Side-chain changes in a nanobody against a DUF4174 protein

The target was a DUF4174 domain-containing protein from Gammaproteobacteria, possibly one domain of a longer chain. The site lay near its C-terminal end, across a strand, a helix and the adjoining loops.

Target sequence: MKYLKYLFLLVFSVFSNASESIPLNDLSSLRWENRLIILNKPTDTEHALSLMKNSSEGINDRHIVWFILKESEALTNYSGRLSESFMSNVRQQYQLKNNTVTLIGKDGGIKSQGSTIDVKALFSIIDAMYMRQREVQLKN

Starting nanobody (VHH): QLQLVESGGGLVQAGGSMRLSCAASGSVSGYPMGWHRQAPGKQRELVAAIIRGITAYDDSVKGRFTISRDNTKNTVYLQMNSLKVEDTAVYYCARYGTGGSGDTYWGQGTQVTVSS

Predicted structure:
Amino acid sequence: MKYLKYLFLLVFSVFSNASESIPLNDLSSLRWENRLIILNKPTDTEHALSLMKNSSEGINDRHIVWFILKESEALTNYSGRLSESFMSNVRQQYQLKNNTVTLIGKDGGIKSQGSTIDVKALFSIIDAMYMRQREVQLKN
Amino acid sequence: QLQLVESGGGLVQAGGSMRLSCAASGSVSGYPMGWHRQAPGKQRELVAAIIRGITAYDDSVKGRFTISRDNTKNTVYLQMNSLKVEDTAVYYCARYGTGGSGDTYWGQGTQVTVSS
């Protein structure tokens, strides 16, 4: 009885520290913080990953979090964990089709959706937006 | 300096269609182009943008509006279908800079009024 009480307190302490790292269940917590690029089941995942990594400075400067959603695994520049339901929640919320690239603004709205992966074109579209222009002005 | 001239605005009944045109005084090839609108008492907001066949739309116009361009005529178009009273605004053509450099050029605007 006495040892079970101490074990219960130790387990709570460990779980309390782990629970502070809540996994991302959907995109709602990124709203108003990040723009999103979602690549759903791209035909060439390694090419898609290379484009994201080679564009990292422009991605970071524009507050972009990207996700490459494979069949059962996601690749991302998000630093936290993704929940088991993350990919299905995202695919259902935006009704994503295979081999699509979706740009989502900070307001959570779809800004562009198509099959072509063109990171420089997506940057140019973002740079046309009022909120992006204000971000650039405030840095100066 | 580059000049942008919008045309095609006017009065239209709700549910109707209208096509806006924006003629540039020089080459716009390789530059992103867009349409913005400003309703009375509101900020100017992006409606649609295009570069290299990639298009973007505000959620309020998606499925109803189509942006296109003809680089040989230095012209960008906005086809507006299923028009609503809340689409009433001054519509501005823009040519943006590339990669965060260069200035944005604006047209003078064209009034679109959607009556019920």

All structures and binding outcomes here were predictions, with no experiment behind them. Numbering ran sequentially along each chain and followed no antibody scheme.

At the start, the binder's CDR2 lay across the target's strand at Lys111 and Ser112 and its helix at Ala121, Ser124 and Ile125, with CDR1, CDR3 and framework residues around it. Each step changed the best binder so far, called the template, and was compared with it.

Step 1 combined Pro32Leu in CDR1, Thr55Ile in CDR2 and Gly99Arg in CDR3. Pro32 had rested on target Ser124, Thr55 had made a backbone hydrogen bond to target Ser112, and Gly99 had only grazed target Arg62 and Asp127. The mutant was predicted to bind far more avidly and became the template. Leu32 reached target Ile125 as well as Ser124, Ile55 kept the backbone bond, and Arg99 formed a salt bridge with target Asp61, though near the like charge of target Arg132. The added packing and ion pair may both have helped, but their shares could not be separated.

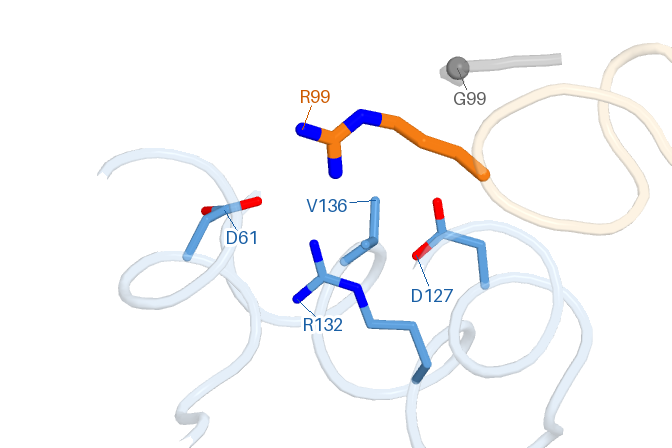
Gly99Arg near target Asp61, Asp127 and Arg132, with the old binder laid onto the new pose, the old side chain gray, the new one orange and target residues blue. The close-ups each come from a single predicted structure, whose polar contacts are dashed; a bond that most other predictions lack is treated as absent in the text.

Step 2 made Gly53Glu and Ile54Val in CDR2. Gly53 had lacked a steady partner, while Ile54 had lain against target Thr116, Asp118 and Ala121. Taken together, the changes appeared to favor binding in the model, and both were kept. Glu53 hydrogen-bonded to target Thr116, Val54 traded that threonine for target Ile125, and binder Ile51 also gained contact with Ile125. A polar partner for the target's loop and a closer fit on its helix were plausible reasons.

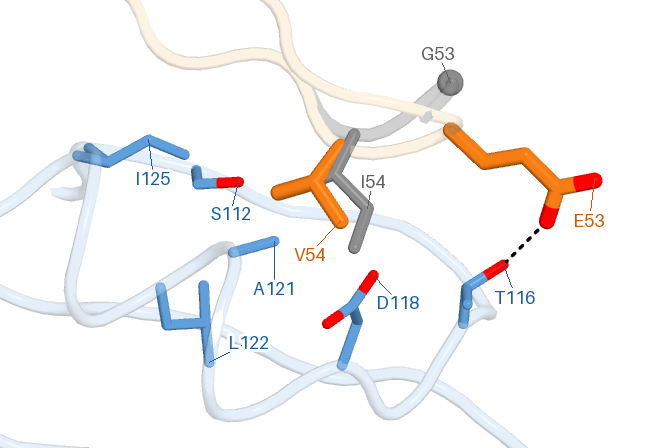
Ile54Val and Gly53Glu beside target Thr116, Asp118, Ala121 and Ile125.

Step 3 paired Ile55Gln with Tyr57Trp. The old residues had used their backbones to bond to target Ser112 and Lys111, respectively. With this pair, the binder ended up binding about as well as before in the prediction, and the template stayed. Both backbone bonds survived. Trp57 lay along target Ile110 to Gln113 and bonded to the Ile110 backbone, but binder Lys62 lost its own bond there and binder Gln43 left target Tyr130. Gains and losses may have cancelled.

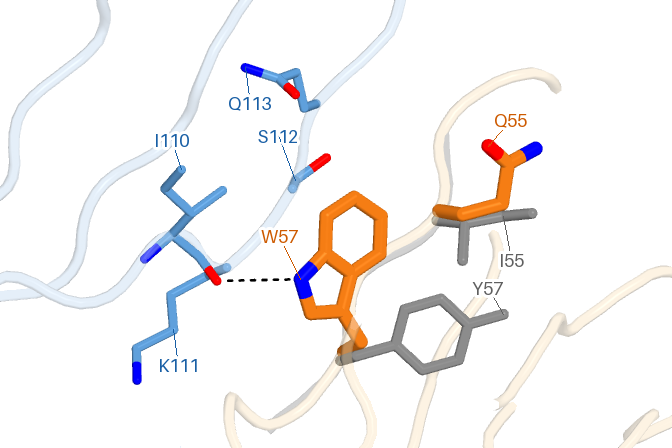
Tyr57Trp and Ile55Gln along target Ile110, Lys111, Ser112 and Gln113.

Step 4 introduced Ile51Tyr, Ile55Asn and Ala56Leu. Ile51 had touched target Ala121 and Ile125, Ile55 had bonded to target Ser112, and Ala56 had sat against Ile125. Against the target, the variant was computed to perform far worse than the template and was dropped. No reliable bound arrangement emerged, so contacts could not explain the loss. Crowding by the larger side chains at 51 and 56 was one possibility.

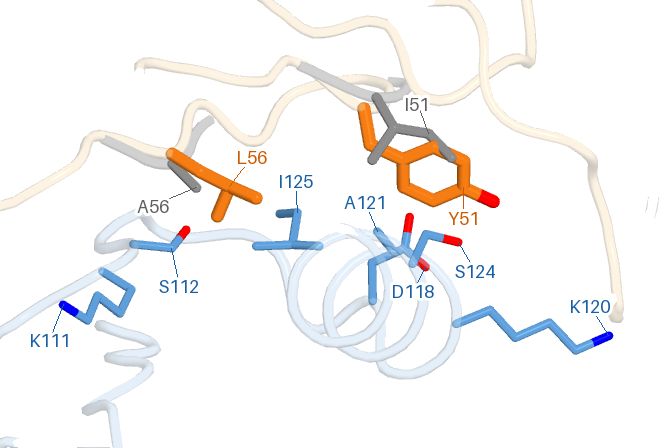
Ala56Leu and Ile51Tyr laid onto the template's pose, near target Lys111, Ala121 and Ile125.

Step 5 made Glu53Gly and Gly102Pro. Glu53 had hydrogen-bonded to target Thr116, and Gly102 in CDR3 had held no lasting contact. The predicted binding verdict was unfavorable, and neither change was kept. Gly53 only brushed Thr116, and Pro102 found no partner. Binder Ile51 lost target Ile125, and binder Asp59 lost a salt bridge with target Lys111. The missing hydrogen bond was a likely cost, although proline could also have constrained CDR3.

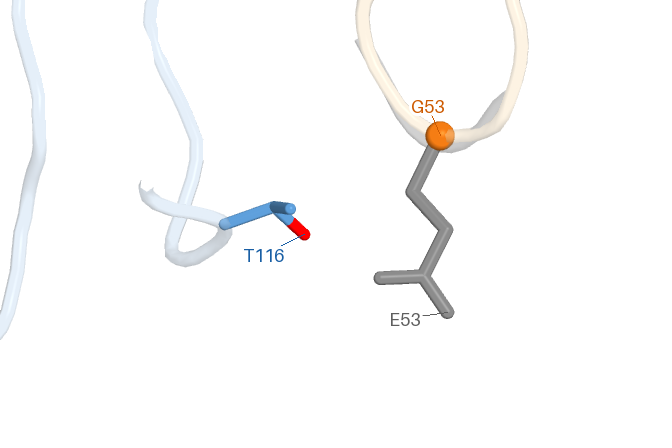
Glu53Gly next to target Thr116.

Step 6 combined Leu32His and Arg52Trp. Leu32 had leaned on target Ser124 and Ile125, and Arg52 had formed a salt bridge with target Asp118. The mutant was expected to bind far less avidly than the template and was set aside. It could not be placed on the target with confidence. Tryptophan could not have supplied the ion pair, but histidine may also have suited the helix poorly.

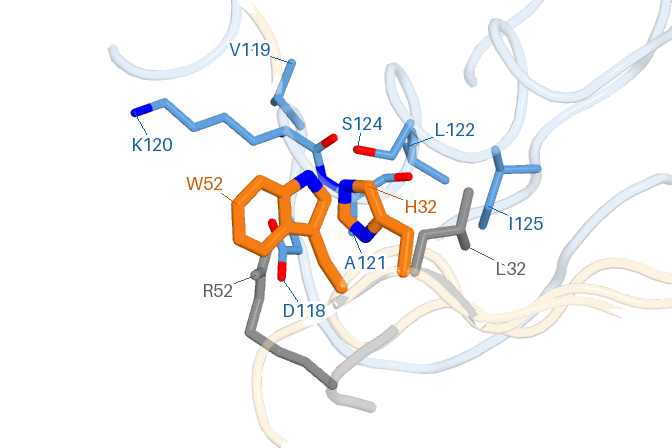
Leu32His and Arg52Trp laid onto the template's pose, near target Asp118, Ser124 and Ile125.

Step 7 tried Ser101Arg, at a CDR3 position with no steady target contact. Taken on its own, the change appeared binding-neutral in the model and was not adopted. Arg101 found no partner either, which probably explained the indifference. The salt bridge from binder Asp59 to target Lys111 disappeared without evident cost.

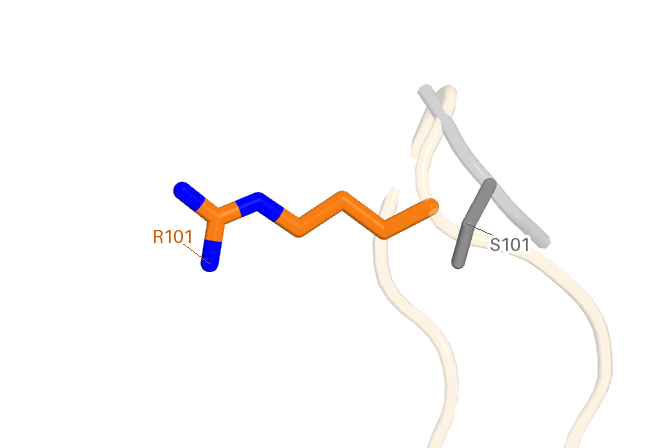
Ser101Arg, with no target residue close enough to be drawn.

Step 8 made Tyr96Ile in CDR3, where tyrosine had rested on target Ala128. The binder ended up with better predicted binding and became the template. Ile96 touched the same alanine, while binder Leu32 lost target Ile125. The contacts did not explain the gain, though a compact aliphatic group may have fitted the alanine's methyl better than a ring did.

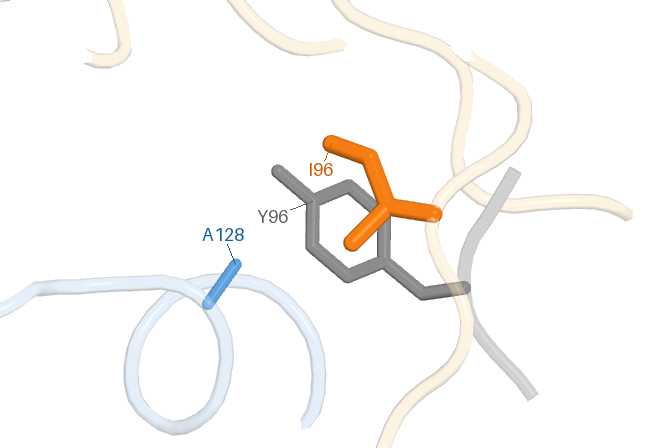
Tyr96Ile beside target Ala128.

Step 9 brought Arg52Asn, Glu53Leu and Ile96Leu. Arg52 had paired with target Asp118, Glu53 had bonded to and leaned on target Thr116, and Ile96 had covered target Ala128. Against the target, the modelled variant performed worse than the template and was dropped. Asn52 offered a hydrogen bond in place of the salt bridge, Leu53 touched Thr116 without bonding, and Leu96 scarcely reached Ala128. Any of these three reduced contacts could have contributed.

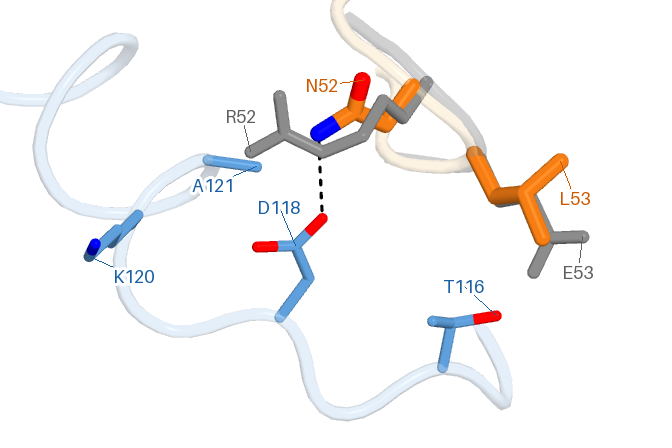
Arg52Asn and Glu53Leu near target Thr116 and Asp118.

Step 10 paired Val54Leu with Arg99Leu. Val54 had nestled against target Asp118, Ala121 and Ile125. Arg99 lay near target Arg132 and by now showed no bridge to target Asp61. For this pair, the computed binding verdict was unfavorable, so the template stood. Leu54 exchanged Asp118 for target Leu122, and Leu99 only skimmed target Arg62 and Asp127. Removing the like-charge pairing thus brought no net benefit, perhaps because the longer residue at 54 shifted CDR2.

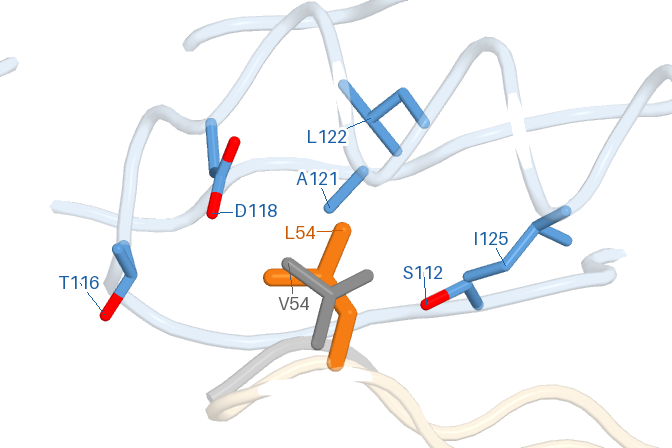
Val54Leu among target Asp118, Ala121, Leu122 and Ile125.

Step 11 tried Ala56Ile, where alanine had touched target Ile125. The mutant was predicted to bind far less avidly than the template and was discarded. Ile56 reached target Lys111 and Met129 as well as Ile125, but binder Val54 came away from target Asp118. The branched side chain probably wedged CDR2 out of position, so touching more residues did not mean fitting better.

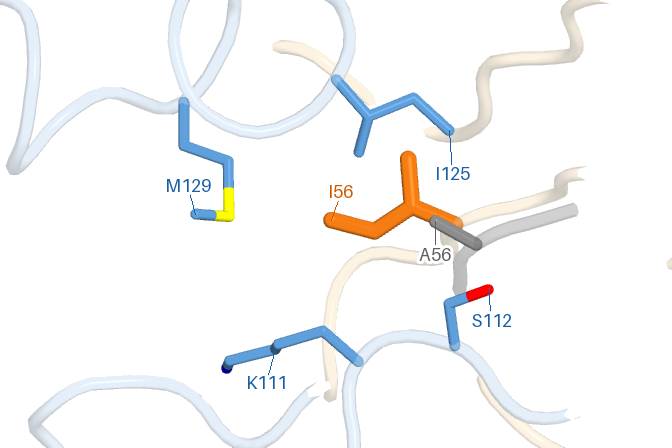
Ala56Ile among target Lys111, Ile125 and Met129.

Step 12 made Ile51Val, at the contact with target Ala121 and Ile125. By itself, the change appeared neutral for predicted binding, and Ile51 was retained. Valine kept both partners, suggesting that isoleucine's extra carbon was dispensable.

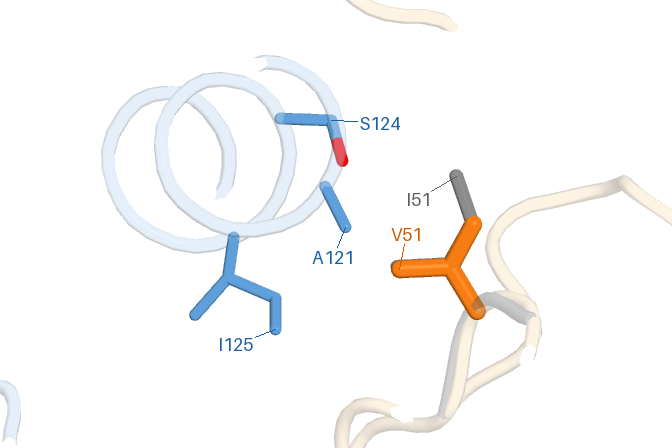
Ile51Val facing target Ala121, Ser124 and Ile125.

Step 13 combined Arg52Lys and Ala56Phe. Arg52 had bridged to target Asp118, and Ala56 had met target Ile125. With these two, the binder ended up binding worse in the model, and neither was kept. Lys52 preserved the salt bridge, and Phe56 added target Lys111 and Met129. However, binder Tyr57 lost its backbone bond to Lys111, binder Asp59 its salt bridge there, and binder Val54 its contact with Asp118. Bulk at 56 seemed the likelier cause, though lysine was not tested alone.

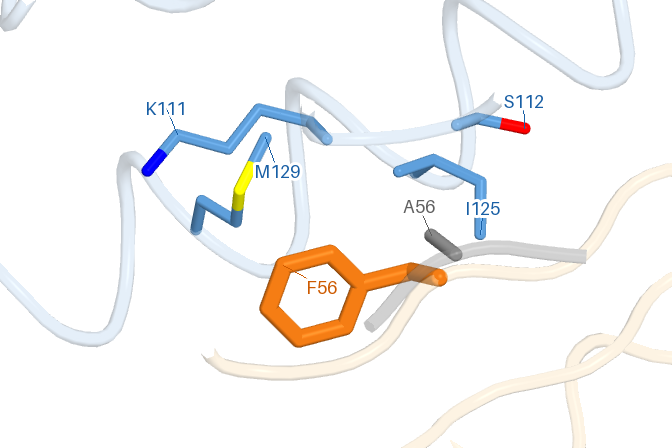
Ala56Phe near target Lys111, Ser112, Ile125 and Met129.

Step 14 tried Ile51Trp, replacing the side chain that lay on target Ala121 and Ile125. Against the target, the variant was predicted to perform far worse than the template and was dropped. Trp51 touched target Ala121 and Ser124 but missed Ile125, and binder Arg99 no longer sat near target Arg132. The indole was probably too large to settle where isoleucine and valine had.

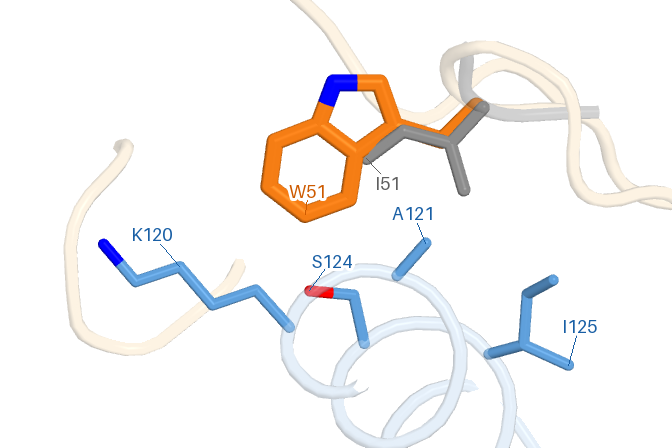
Ile51Trp beside target Ala121, Ser124 and Ile125.

Step 15 introduced Ala49Val, Arg52Glu and Thr98Glu. Ala49 had had no regular partner, Arg52 had paired with target Asp118, and Thr98 had rested on target Ser124. The modelled binding verdict was strongly unfavorable, and the template stayed. Val49 gained target Ile125, but Glu52 hardly met Asp118, Glu98 held no steady contact, and binder Val54 lost Asp118. Charge reversal opposite the aspartate was a likely cause, possibly compounded by the loss at 98.

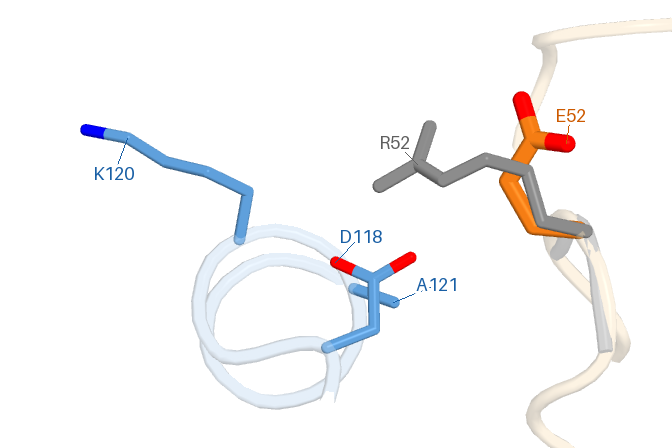
Arg52Glu near target Asp118, Lys120 and Ala121.

Step 16 made Glu53Ser, where glutamate had both touched and hydrogen-bonded to target Thr116. The mutant was expected to bind about as the template did, so Glu53 remained. Serine kept the hydrogen bond. Alongside the glycine and leucine variants, which lacked it but carried other changes, this suggested that the bond mattered more than charge or length.

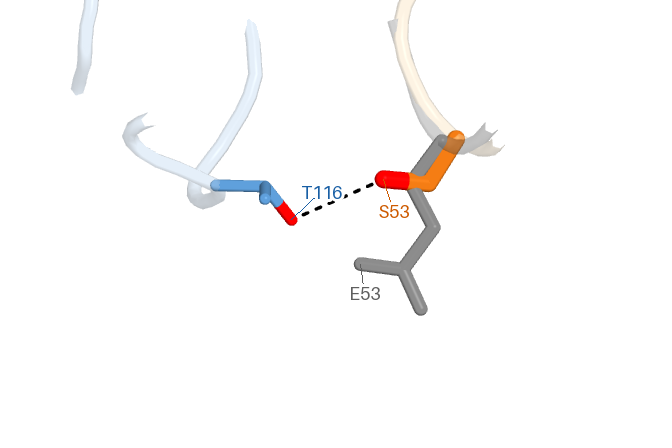
Glu53Ser next to target Thr116.

Step 17 paired Arg52Asp with Ala56Thr, at the salt bridge to target Asp118 and the contact with target Ile125. Taken together, they appeared to disfavor predicted binding heavily and were rejected. Asp52 put a negative charge beside Asp118, which binder Val54 no longer touched. Thr56 kept Ile125 and bonded to the backbone of target Lys111, but binder Tyr57 and Asp59 lost their bonds to that lysine. Repulsion and a disturbed strand pairing probably both counted.

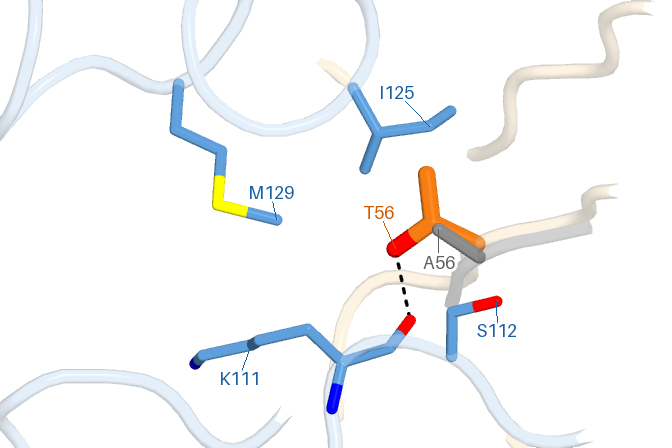
Ala56Thr near target Lys111, Ser112 and Ile125.

Step 18 made Arg52Ile and Tyr57Asp. Arg52 had paired with target Asp118, and Tyr57 had bonded backbone to backbone with target Lys111. The binder ended up with far worse computed binding, and the template stood. No dependable pose was found, leaving the cause open, though isoleucine could not have formed the salt bridge.

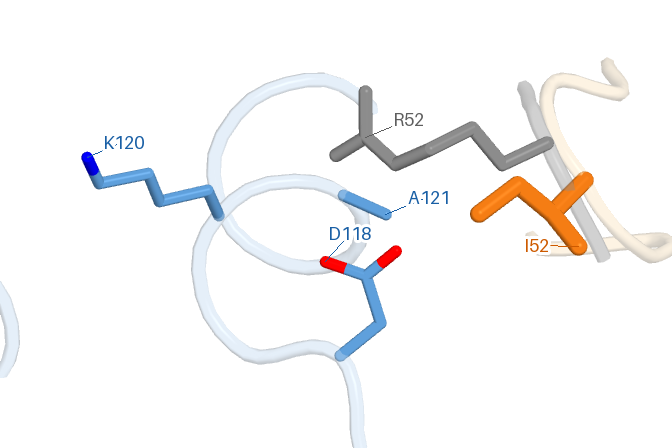
Arg52Ile laid onto the template's pose, near target Asp118, Lys120 and Ala121.

The best design was the template from step 8, carrying Pro32Leu, Gly53Glu, Ile54Val, Thr55Ile, Tyr96Ile and Gly99Arg. Its interface was modelled with confidence, and it was predicted to bind far better than the start.

Final sequence: QLQLVESGGGLVQAGGSMRLSCAASGSVSGYLMGWHRQAPGKQRELVAAIIREVIAYDDSVKGRFTISRDNTKNTVYLQMNSLKVEDTAVYYCARIGTRGSGDTYWGQGTQVTVSS

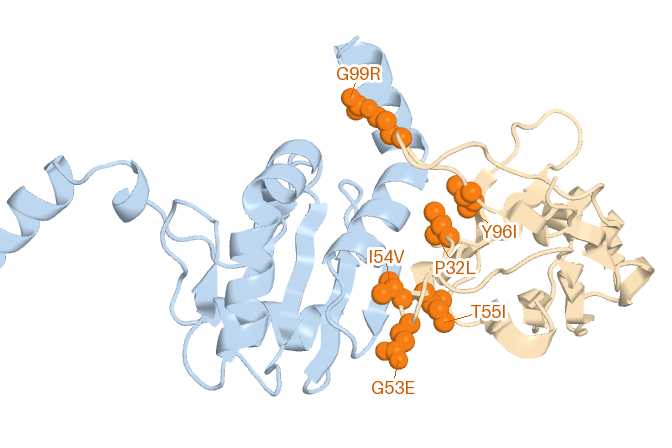
The whole final complex, with the target pale blue, the binder pale orange and the side chains that differ from the start as orange spheres.

The predictions favored a binder whose CDR2 carried the interface, with compact nonpolar side chains against the target's Ala121 and Ile125 patch: isoleucine or valine at 51, valine at 54 and alanine at 56. Beside these they favored arginine at 52 for target Asp118, though it was never changed alone, and a hydrogen-bonding glutamate or serine at 53 for target Thr116. Binder positions 55 and 57 held the target's strand through their backbones and tolerated some side-chain variety. Along the helix, isoleucine at 96 was preferred to tyrosine on target Ala128, while binder Leu32 and Thr98 covered target Ser124. Binder Leu32, Ile55 and Arg99 were supported only as a group. The predictions argued against aromatic bulk at 51, enlarging Ala56, and giving up the positive charge at 52, particularly for an acidic residue.